The starting design is a 71-residue minibinder with two helices joined by a long, aspartate-rich loop. It lies against a largely helical face of its target, a transposase IS200-like domain-containing protein from candidate phyla bacteria.

Target sequence: MSIRLKDWDYSHNWYYFVTICTGDKKPSFGNIANERMKLSPHGLLAQQCWAEIPFHFPFVVLDEFVIMPDHVHGIVIIDHSNGQGNGNCRDVAVQRPYNGLAETMSAISPKAGSLSVVIRSYKSVVTKMIGIADTHAHFSWQPRFFDRIIRNERELDAVRAYIRNNPLKWKLDRDHPDNIEF

Starting binder sequence: DEEEAEMKRAIRRALRAIIRYVYAKFISSNDDDDDDDDDDDDDDDDDDKALKKAVRTALKQLVKLQEAEDD

Modelled complex:
């Protein structure tokens, strides 16, 4: 099987592993029973709002995700090709940034702000929907989110497996997203 | 059995429509430069009450269906 790494970076697609945590790690979205996630009403809303992201952000494609009791994991794919409309963006995909190019990359880089806008909107809509559904809810998110660029197909497969297996491992070791090792 | 499955789909479609409305309203509000916020939300009180009732009803039914499945 040939490696598809060039298809990965080919069209300015950026793959992000995202983790969004509830305030104080409260298990607002439900609980794990029989190694499966049992969604609360708030968890159902979090799941539905996640699935609707591409409708409102057409440059987003969703991959694996999971709603856990106190956090959400997901793979978000952002296609930056529509954002510019300025000729051939494929030359950007062949650039090899090192740390010295970070300032130049800020001027022409993939839109990290696009991911932030998408995730902030998702968090706001979930909070609004929970407030609509439960006027006495004390739901909150942590103020930020964790993200990590997935750089190749091996990392993508590892993150997909981690997400799929997260409910199974919930009681075993309580892994956090910043502890993922390949 | 098929009627229950169709009920689930109908409930989820209604909830999806509400979520899309909220996304659109939220995104539209963020694009406006106007920070004057003392009038717009109050003009839609009847719509807000209908929205709240629809969401609460849909969620209660989905939770009940989920609990029946767990048995």
């Amino acid at each position: 099987m040939s490696i598809r790494l060039k298809d990965w970076d080919y069209s300015h697609n950026w793959y992000y592993f995202v983790t969004i945590c509830t305030g104080d790690k409260k298990p607002s979205f439900g609980n794990i029973a029989n190694e499966r996630m049992k969604l609360s009403p708030h968890g159902l809303l979090a799941q539905q709002c996640w699935a609707e992201i591409p409708f409102h952000f057409p440059f987003v494609v969703l991959d694996e995700f999971v709603i856990m009791p106190d956090h959400v994991h997901g793979i978000v794919i952002i296609d930056h090709s529509n954002g510019q409309g300025n000729g051939n963006c494929r030359d950007v995909a062949v650039q090899r940034p090192y740390n010295g190019l970070a300032e130049t990359m800020s001027a022409i880089s993939p839109k990290a702000g696009s991911l932030s806008v998408v995730i902030r909107s998702y968090k706001s809509v979930v909070t609004k929907m929970i407030g609509i559904a439960d006027t006495h809810a004390h739901f909150s998110w942590q103020p930020r989110f964790f993200d990590r660029i997935i750089r190749n197909e091996r990392e993508l497969d590892a993150v997909r497996a981690y997400i799929r297996n997260n409910p199974l491992k919930w009681k075993l070791d309580r892994d956090h997203p910043d502890n993922i090792e390949f | 059995d098929e009627e229950e499955a169709e009920m689930k789909r109908a409930i989820r479609r209604a909830l999806r429509a509400i979520i899309r409305y909220v996304y659109a309203k939220f995104i539209s509000s963020n694009d406006d430069d106007d920070d004057d916020d003392d009038d717009d939300d109050d003009d839609d009180d009847d719509d807000d009450k209908a929205l709240k009732k629809a969401v609460r009803t849909a969620l209660k039914q989905l939770v009940k269906l989920q609990e029946a499945e767990d048995d």

All structures and effects on binding described here come from prediction, with no laboratory test behind them.

The binder's first helix runs over target Glu52, His56, Val125 and Met129, while its second reaches from target Ile132 past Leu45 and Pro41 to Lys38. Each mutant is built on and compared with the incumbent, the best design so far. Edited residues always belong to the binder, and the partners they touch to the target.

## Mutant 1

In I19A/R20E/L51I/L59Q, Ile19 starts out against target Gln48, Cys49, Glu52 and Met129, and Arg20 forms a salt bridge with Glu52. Leu51 and Leu59 rest on target Ile132 and Leu45, respectively.

The combination is predicted to be damaging, and no reliable pose emerges. Plausibly, it sacrifices hydrophobic packing while setting one negative charge against another at target Glu52.

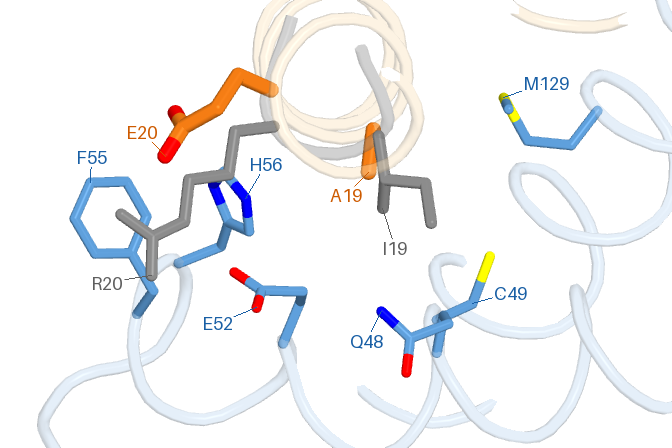
I19A/R20E overlaid on the earlier pose near target Glu52 and Met129, with old side chains gray, new ones orange and target residues blue. Here and below, any dashes link polar atoms that lie close in one sampled model; the text goes by what most predictions agree on, which may be fewer bonds.

## Mutant 2

R20I/L51V/R56G replaces Arg20, which lies on target Glu52, Phe55 and His56, along with Leu51 on Ile132 and Arg56 on Ala133.

Predicted affinity is lower. Ile20 keeps target Phe55 and His56, and binder Arg16 takes over the salt bridge. Val51 loses steady contact and Gly56 only grazes Ala133, so thinner packing along the second helix may contribute.

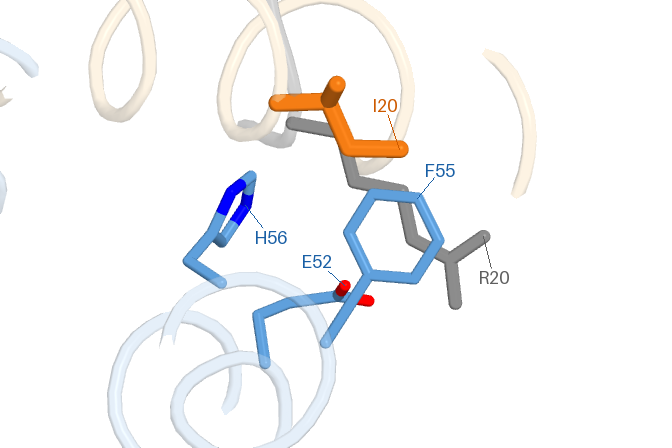
R20I beside target Glu52, Phe55 and His56.

## Mutant 3

R20Y/A24Q exchanges the salt-bridging Arg20 and also Ala24, which just brushes target His56.

The pair is predicted to be neutral, and the incumbent stays. Tyr20 packs on target His56, Gln24 hydrogen-bonds to it, and binder Arg16 again pairs with Glu52. These substitute contacts may offset those lost.

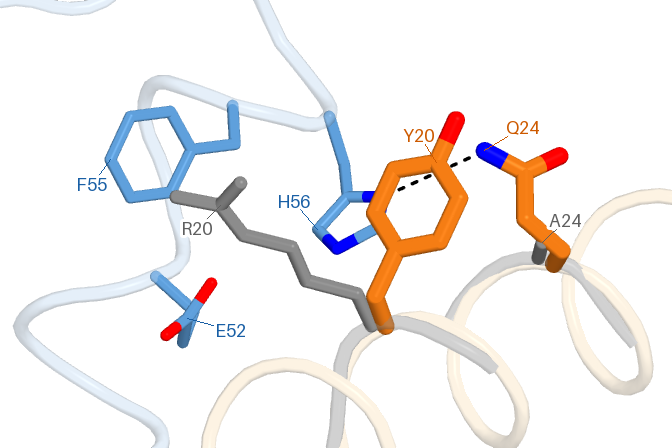
R20Y/A24Q with target Glu52, Phe55 and His56.

## Mutant 4

L15Y/I27R/R56W/L62A alters Ile27, which packs against target His56 and Phe57, and Arg56, against Ala133. Leu15 lightly touches target Leu45, Gln48 and Met129, and Leu62 skims Leu44.

A large predicted loss follows, with no dependable pose. Charge at a nonpolar contact or crowding by the new aromatic rings could be responsible, but the edits cannot be separated.

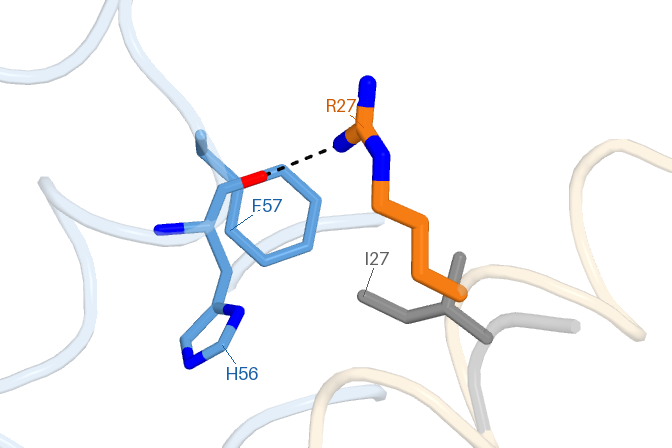
I27R near target His56 and Phe57.

## Mutant 5

F26V/D35E shrinks Phe26, which sits on target Ser124 and Val125, and lengthens Asp35, a loop residue without a steady partner.

This mutant is expected to be a stronger binder and becomes the incumbent. Val26 keeps both contacts and adds target Ser121 and Lys128, while Glu35 remains free. A compact side chain may fit this patch better than a ring, although the loop edit could contribute.

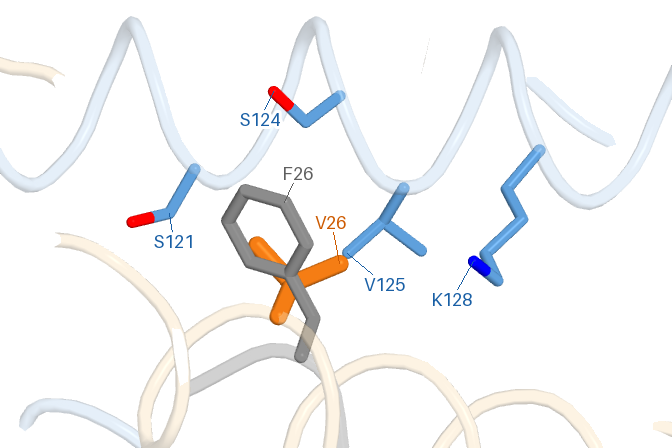
F26V against target Ser121, Ser124, Val125 and Lys128.

## Mutant 6

R20K/D34W/V55E changes Arg20, the partner of target Glu52, and Asp34, whose backbone hydrogen-bonds to Arg120. It also replaces Val55, nestled against target Met129, Ile132 and Ala133.

The set is predicted to be deleterious. Lys20 retains only target His56, leaving the salt bridge to binder Arg16, and Trp34 lies on Arg120. Glu55 has no steady contact, probably because a carboxylate is poorly suited to that hydrophobic patch.

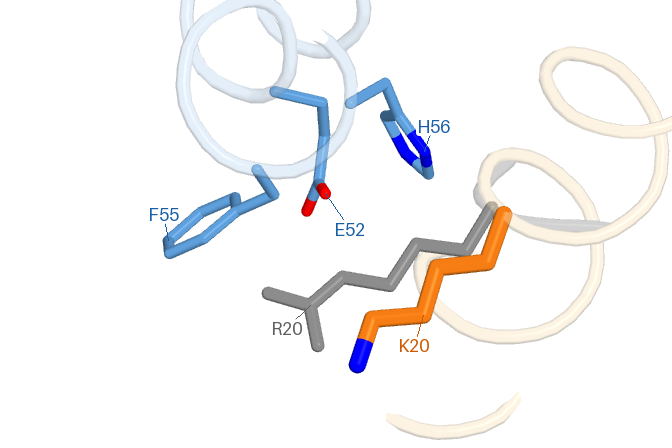
R20K alongside target Glu52, Phe55 and His56.

## Mutant 7

Y23V/D34L/E35P/L62Q removes Tyr23, which hydrogen-bonds to the backbone of target Cys49 and packs among Cys49, Glu52, His56, Tyr122 and Val125. Asp34 has its backbone bond to target Arg120, Glu35 is unengaged, and Leu62 grazes Leu44.

Predicted affinity is far lower. Val23 reaches only target His56 and Val125, and neighboring binder residues lose packing too. Gln62 settles on Leu44, but the loop edits make no steady contact. Losing tyrosine's reach and hydroxyl is the likeliest cause.

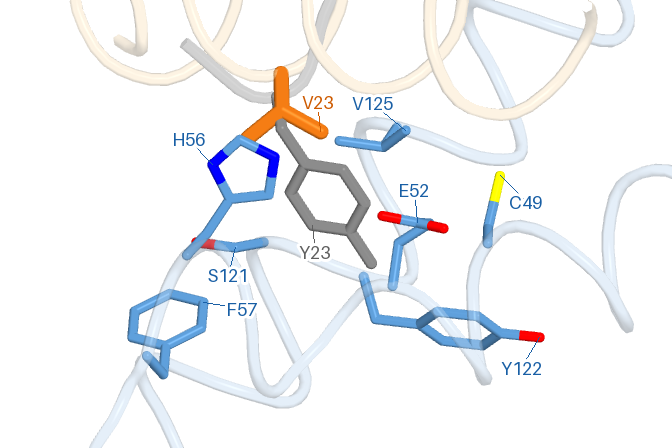
Y23V amid target Cys49, Glu52, His56, Tyr122 and Val125.

## Mutant 8

R12V/V55D/L62G edits Val55 on the hydrophobic patch around target Met129, plus Arg12 and Leu62, which lightly touch Gln48 and Leu44, respectively.

The mutant is expected to be a weaker binder. Its pose shifts, leaving Asp55 in faint contact with target Phe17, Arg148 and Tyr162, and Val12 and Gly62 without partners. The second helix loses packing on target Ile132, Ala133 and Pro41, again suggesting that an acid is unwelcome at position 55.

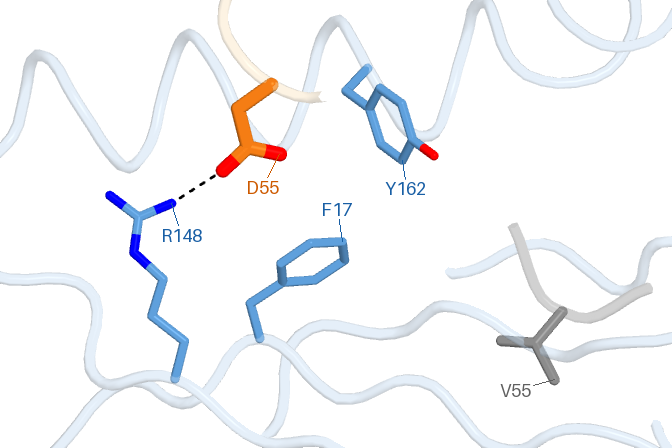
V55D near target Phe17, Arg148 and Tyr162, with the old binder overlaid on the new pose.

## Mutant 9

Y23R/V63I substitutes Tyr23, with its hydrogen bond to target Cys49 and broad packing, and Val63, which rests on Pro41.

These edits are predicted to be severely damaging, and no pose can be trusted. Isoleucine is a modest change, so suspicion falls on arginine, which would bring charge into the site the aromatic ring fills.

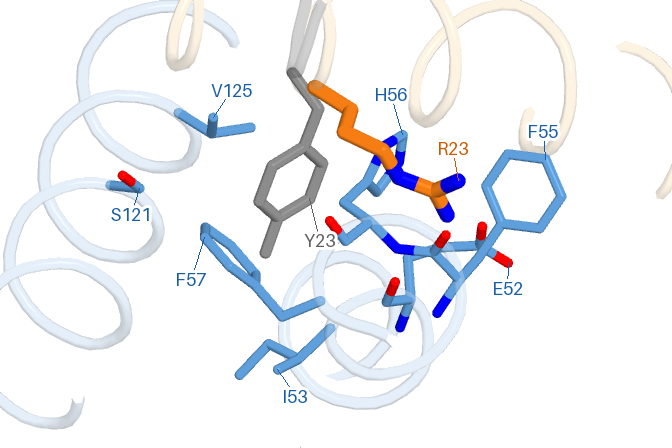
Y23R overlaid on the earlier pose near target Glu52, His56, Phe57 and Val125.

## Mutant 10

R16A/D32A/D48I trims Arg16, which packs on target Glu52, and replaces two aspartates that lack steady contacts.

The result is a predicted gain, and all three edits are carried forward. Ala16 only brushes target Gln48 and Glu52, while Ala32 and Ile48 find no partner. The contacts do not explain the improvement.

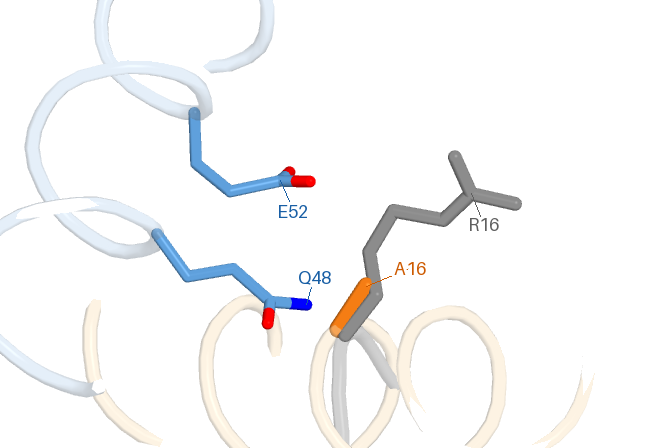
R16A beside target Gln48 and Glu52.

## Mutant 11

R12E/I27L/D33N/V63I changes Arg12, whose backbone now hydrogen-bonds to target Gln48, Ile27 on His56 and Phe57, and Val63 on Pro41. Asp33 has no steady partner.

The combination is predicted to be advantageous and takes over as incumbent. Glu12 packs on target Gln48, Leu27 preserves the old contacts, and Asn33 stays free. Ile63 extends to target Ser40 and Leu44, a fuller fit that may help. Its presence here also points to Y23R as the main liability in mutant 9.

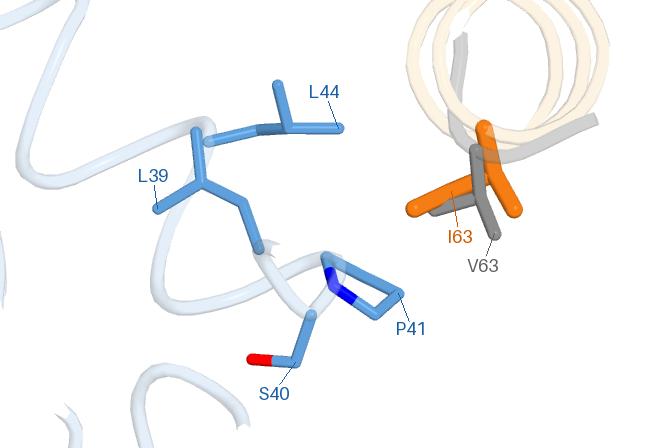
V63I against target Leu39, Ser40, Pro41 and Leu44.

## Mutant 12

L15V/R20V shortens Leu15, now packed on target Leu45 and Gln48, and Arg20, which spans Glu52, Phe55 and His56.

Predicted affinity is much lower. Val15 barely reaches the target, Val20 holds only His56, and contacts along the second helix also lapse. With binder Arg16 gone, no substitute salt bridge appears, which may make Arg20 harder to spare.

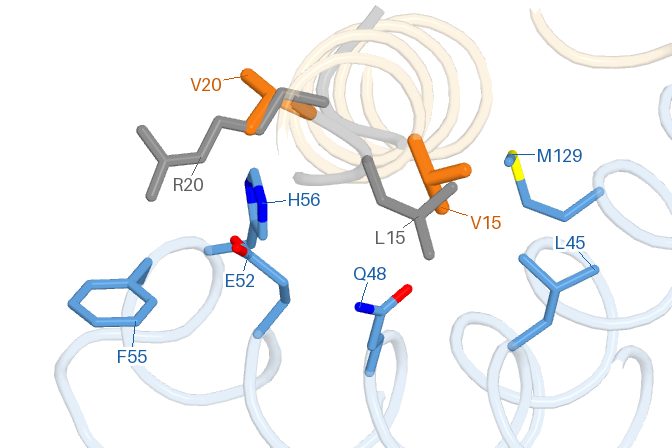
L15V/R20V near target Leu45, Gln48, Glu52, Phe55 and His56.

## Mutant 13

D40E/K52R makes conservative swaps at Asp40, free in the loop, and Lys52, which leans on target Ile132.

Both together are predicted to be tolerated, without displacing the incumbent. Glu40 stays unengaged, while Arg52 adds a hydrogen bond to the backbone of target Ile132 and packs on Thr135. Such a bond at the interface's edge may be worth little more than the water it replaces.

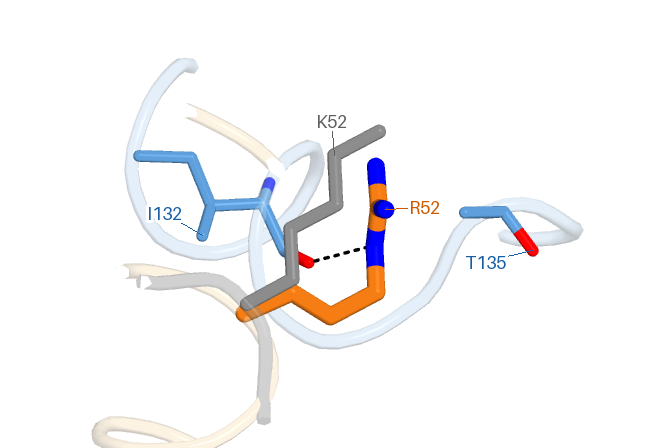
K52R with target Ile132 and Thr135.

## Mutant 14

I19M/L51D/I63F replaces Ile19, set among target Gln48, Cys49, Glu52 and Met129, and Ile63, on Ser40, Pro41 and Leu44. Leu51 by now only skims target Ile132.

A predicted loss results. Met19 trades target Glu52 for Leu45, while Asp51 and Phe63 keep their predecessors' partners. Binder Leu15 and Tyr23 both lose packing, suggesting that methionine unsettles its neighbors, though the other edits may share the blame.

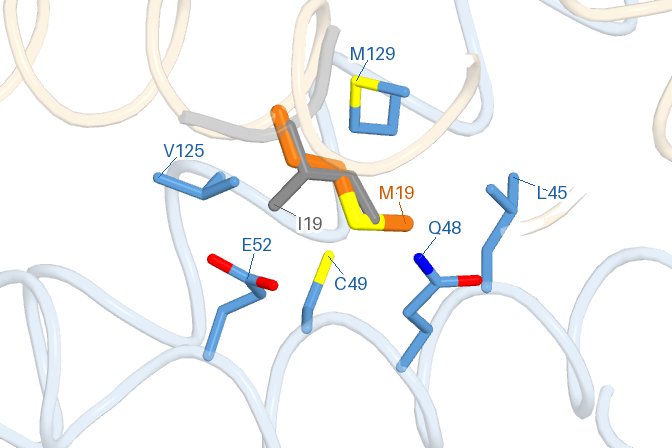
I19M among target Leu45, Gln48, Cys49, Glu52 and Met129.

## Mutant 15

D31G/D39V removes aspartates at the end of the first helix and in the loop, neither in steady contact with the target.

Predicted affinity is essentially unchanged, and the edits are not kept. Gly31 and Val39 are equally detached, consistent with positions that contribute little to recognition.

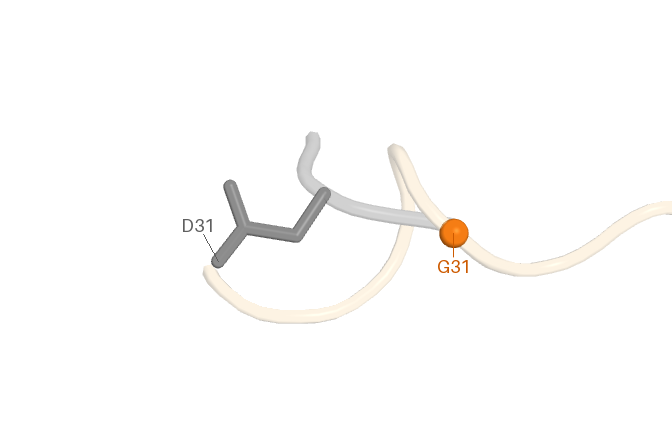
D31G, with no target residue close enough to be drawn.

## Mutant 16

E12R/V22L/L51V/L59H alters Glu12 on target Gln48, Val22 on Val125, Lys128 and Met129, and Leu59 on Pro41, Leu44 and Leu45. Leu51 makes its glancing contact with target Ile132.

This is expected to be a much weaker binder. Arg12 and Val51 have little or no contact, and Leu22 loses target Lys128. His59 hydrogen-bonds to the Pro41 backbone and reaches Ala133 but gives up Leu44. A polar ring may be a poor exchange for leucine on this hydrophobic surface.

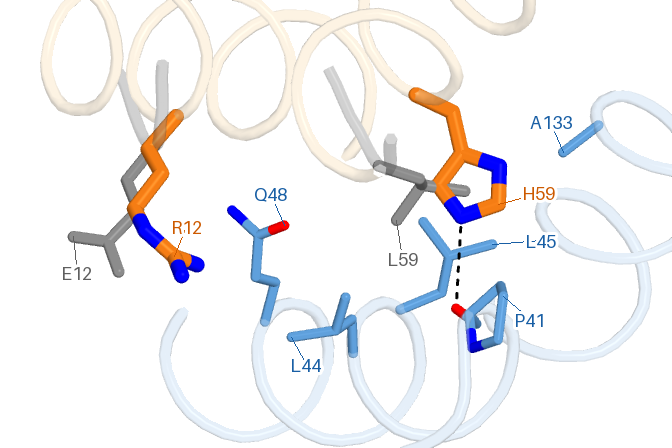
E12R/L59H near target Pro41, Leu44, Leu45, Gln48 and Ala133.

## Mutant 17

L15E/R20Y/V26T/K52H changes Leu15 on target Leu45 and Gln48, Arg20 at the Glu52 salt bridge, Val26 on Ser124, Val125 and Lys128, and Lys52 on Ile132.

The set is predicted to be strongly deleterious, and no credible pose is found. Glu15 would put charge against a target leucine. Tyr20, tolerated in mutant 3, here lacks the possible support of binder Arg16 and Gln24.

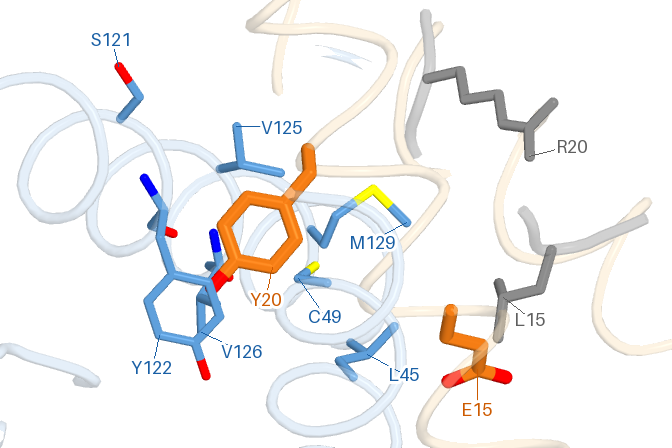
L15E/R20Y overlaid on the earlier pose, with target Leu45, Cys49, Tyr122, Val125 and Met129.

## Mutant 18

D37G/D39V replaces two loop aspartates that have no steady target partner.

The edits are predicted to be neutral, so the incumbent stands. Gly37 just grazes target Lys128, Val39 remains free, and binder Ala16 comes to rest on Glu52. These small adjustments apparently matter little.

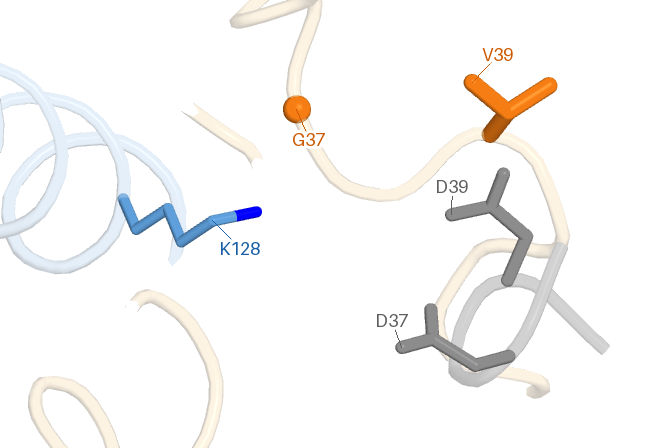
D37G/D39V near target Lys128, with the old binder overlaid on the new pose.

## What the target favors

The best design overall is mutant 11, which carries R12E/R16A/F26V/I27L/D32A/D33N/D35E/D48I/V63I. It is expected to be a far stronger binder than the starting design, and its interface is modelled with confidence.

Final binder sequence: DEEEAEMKRAIERALAAIIRYVYAKVLSSNDANDEDDDDDDDDDDDDIKALKKAVRTALKQLIKLQEAEDD

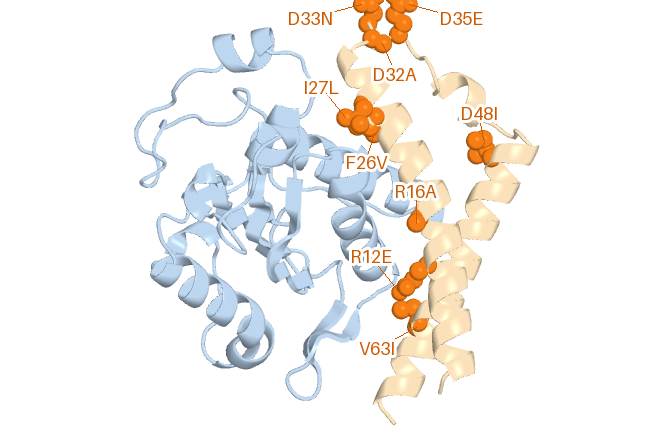
The final complex, with the target pale blue, the binder pale orange and side chains that differ from the start as orange spheres.

Because edits came in groups, individual preferences are inferences. On the binder's first helix, the predictions favor tyrosine at 23, packing broadly and hydrogen-bonding to the backbone of target Cys49. Aliphatic residues surround it: Leu15, Ile18, Ile19 and Val22 cover the surface from target Leu45 to Met129, compact Val26 meets Val125, and Leu27 meets His56 and Phe57. Arginine at 20 complements target Glu52, and its replacement is tolerated only alongside other polar contacts.

On the second helix, they favor binder Val55 against target Met129, Ile132 and Ala133, with binder Leu59 and Ile63 over target Pro41 and Leu44. Polar residues finish the edges, where binder Arg56 bonds to target Ala133 and Thr135, Gln66 to the Leu39 backbone, and Asp70 to Arg36 and Lys38.

The predictions disfavor replacing Tyr23, shortening Leu15 and Arg20 together, and putting acids at 15 or 55 or polar side chains at 59. The loop accepts several substitutions, but the modelled interface depends on close, largely hydrophobic packing by the two helices.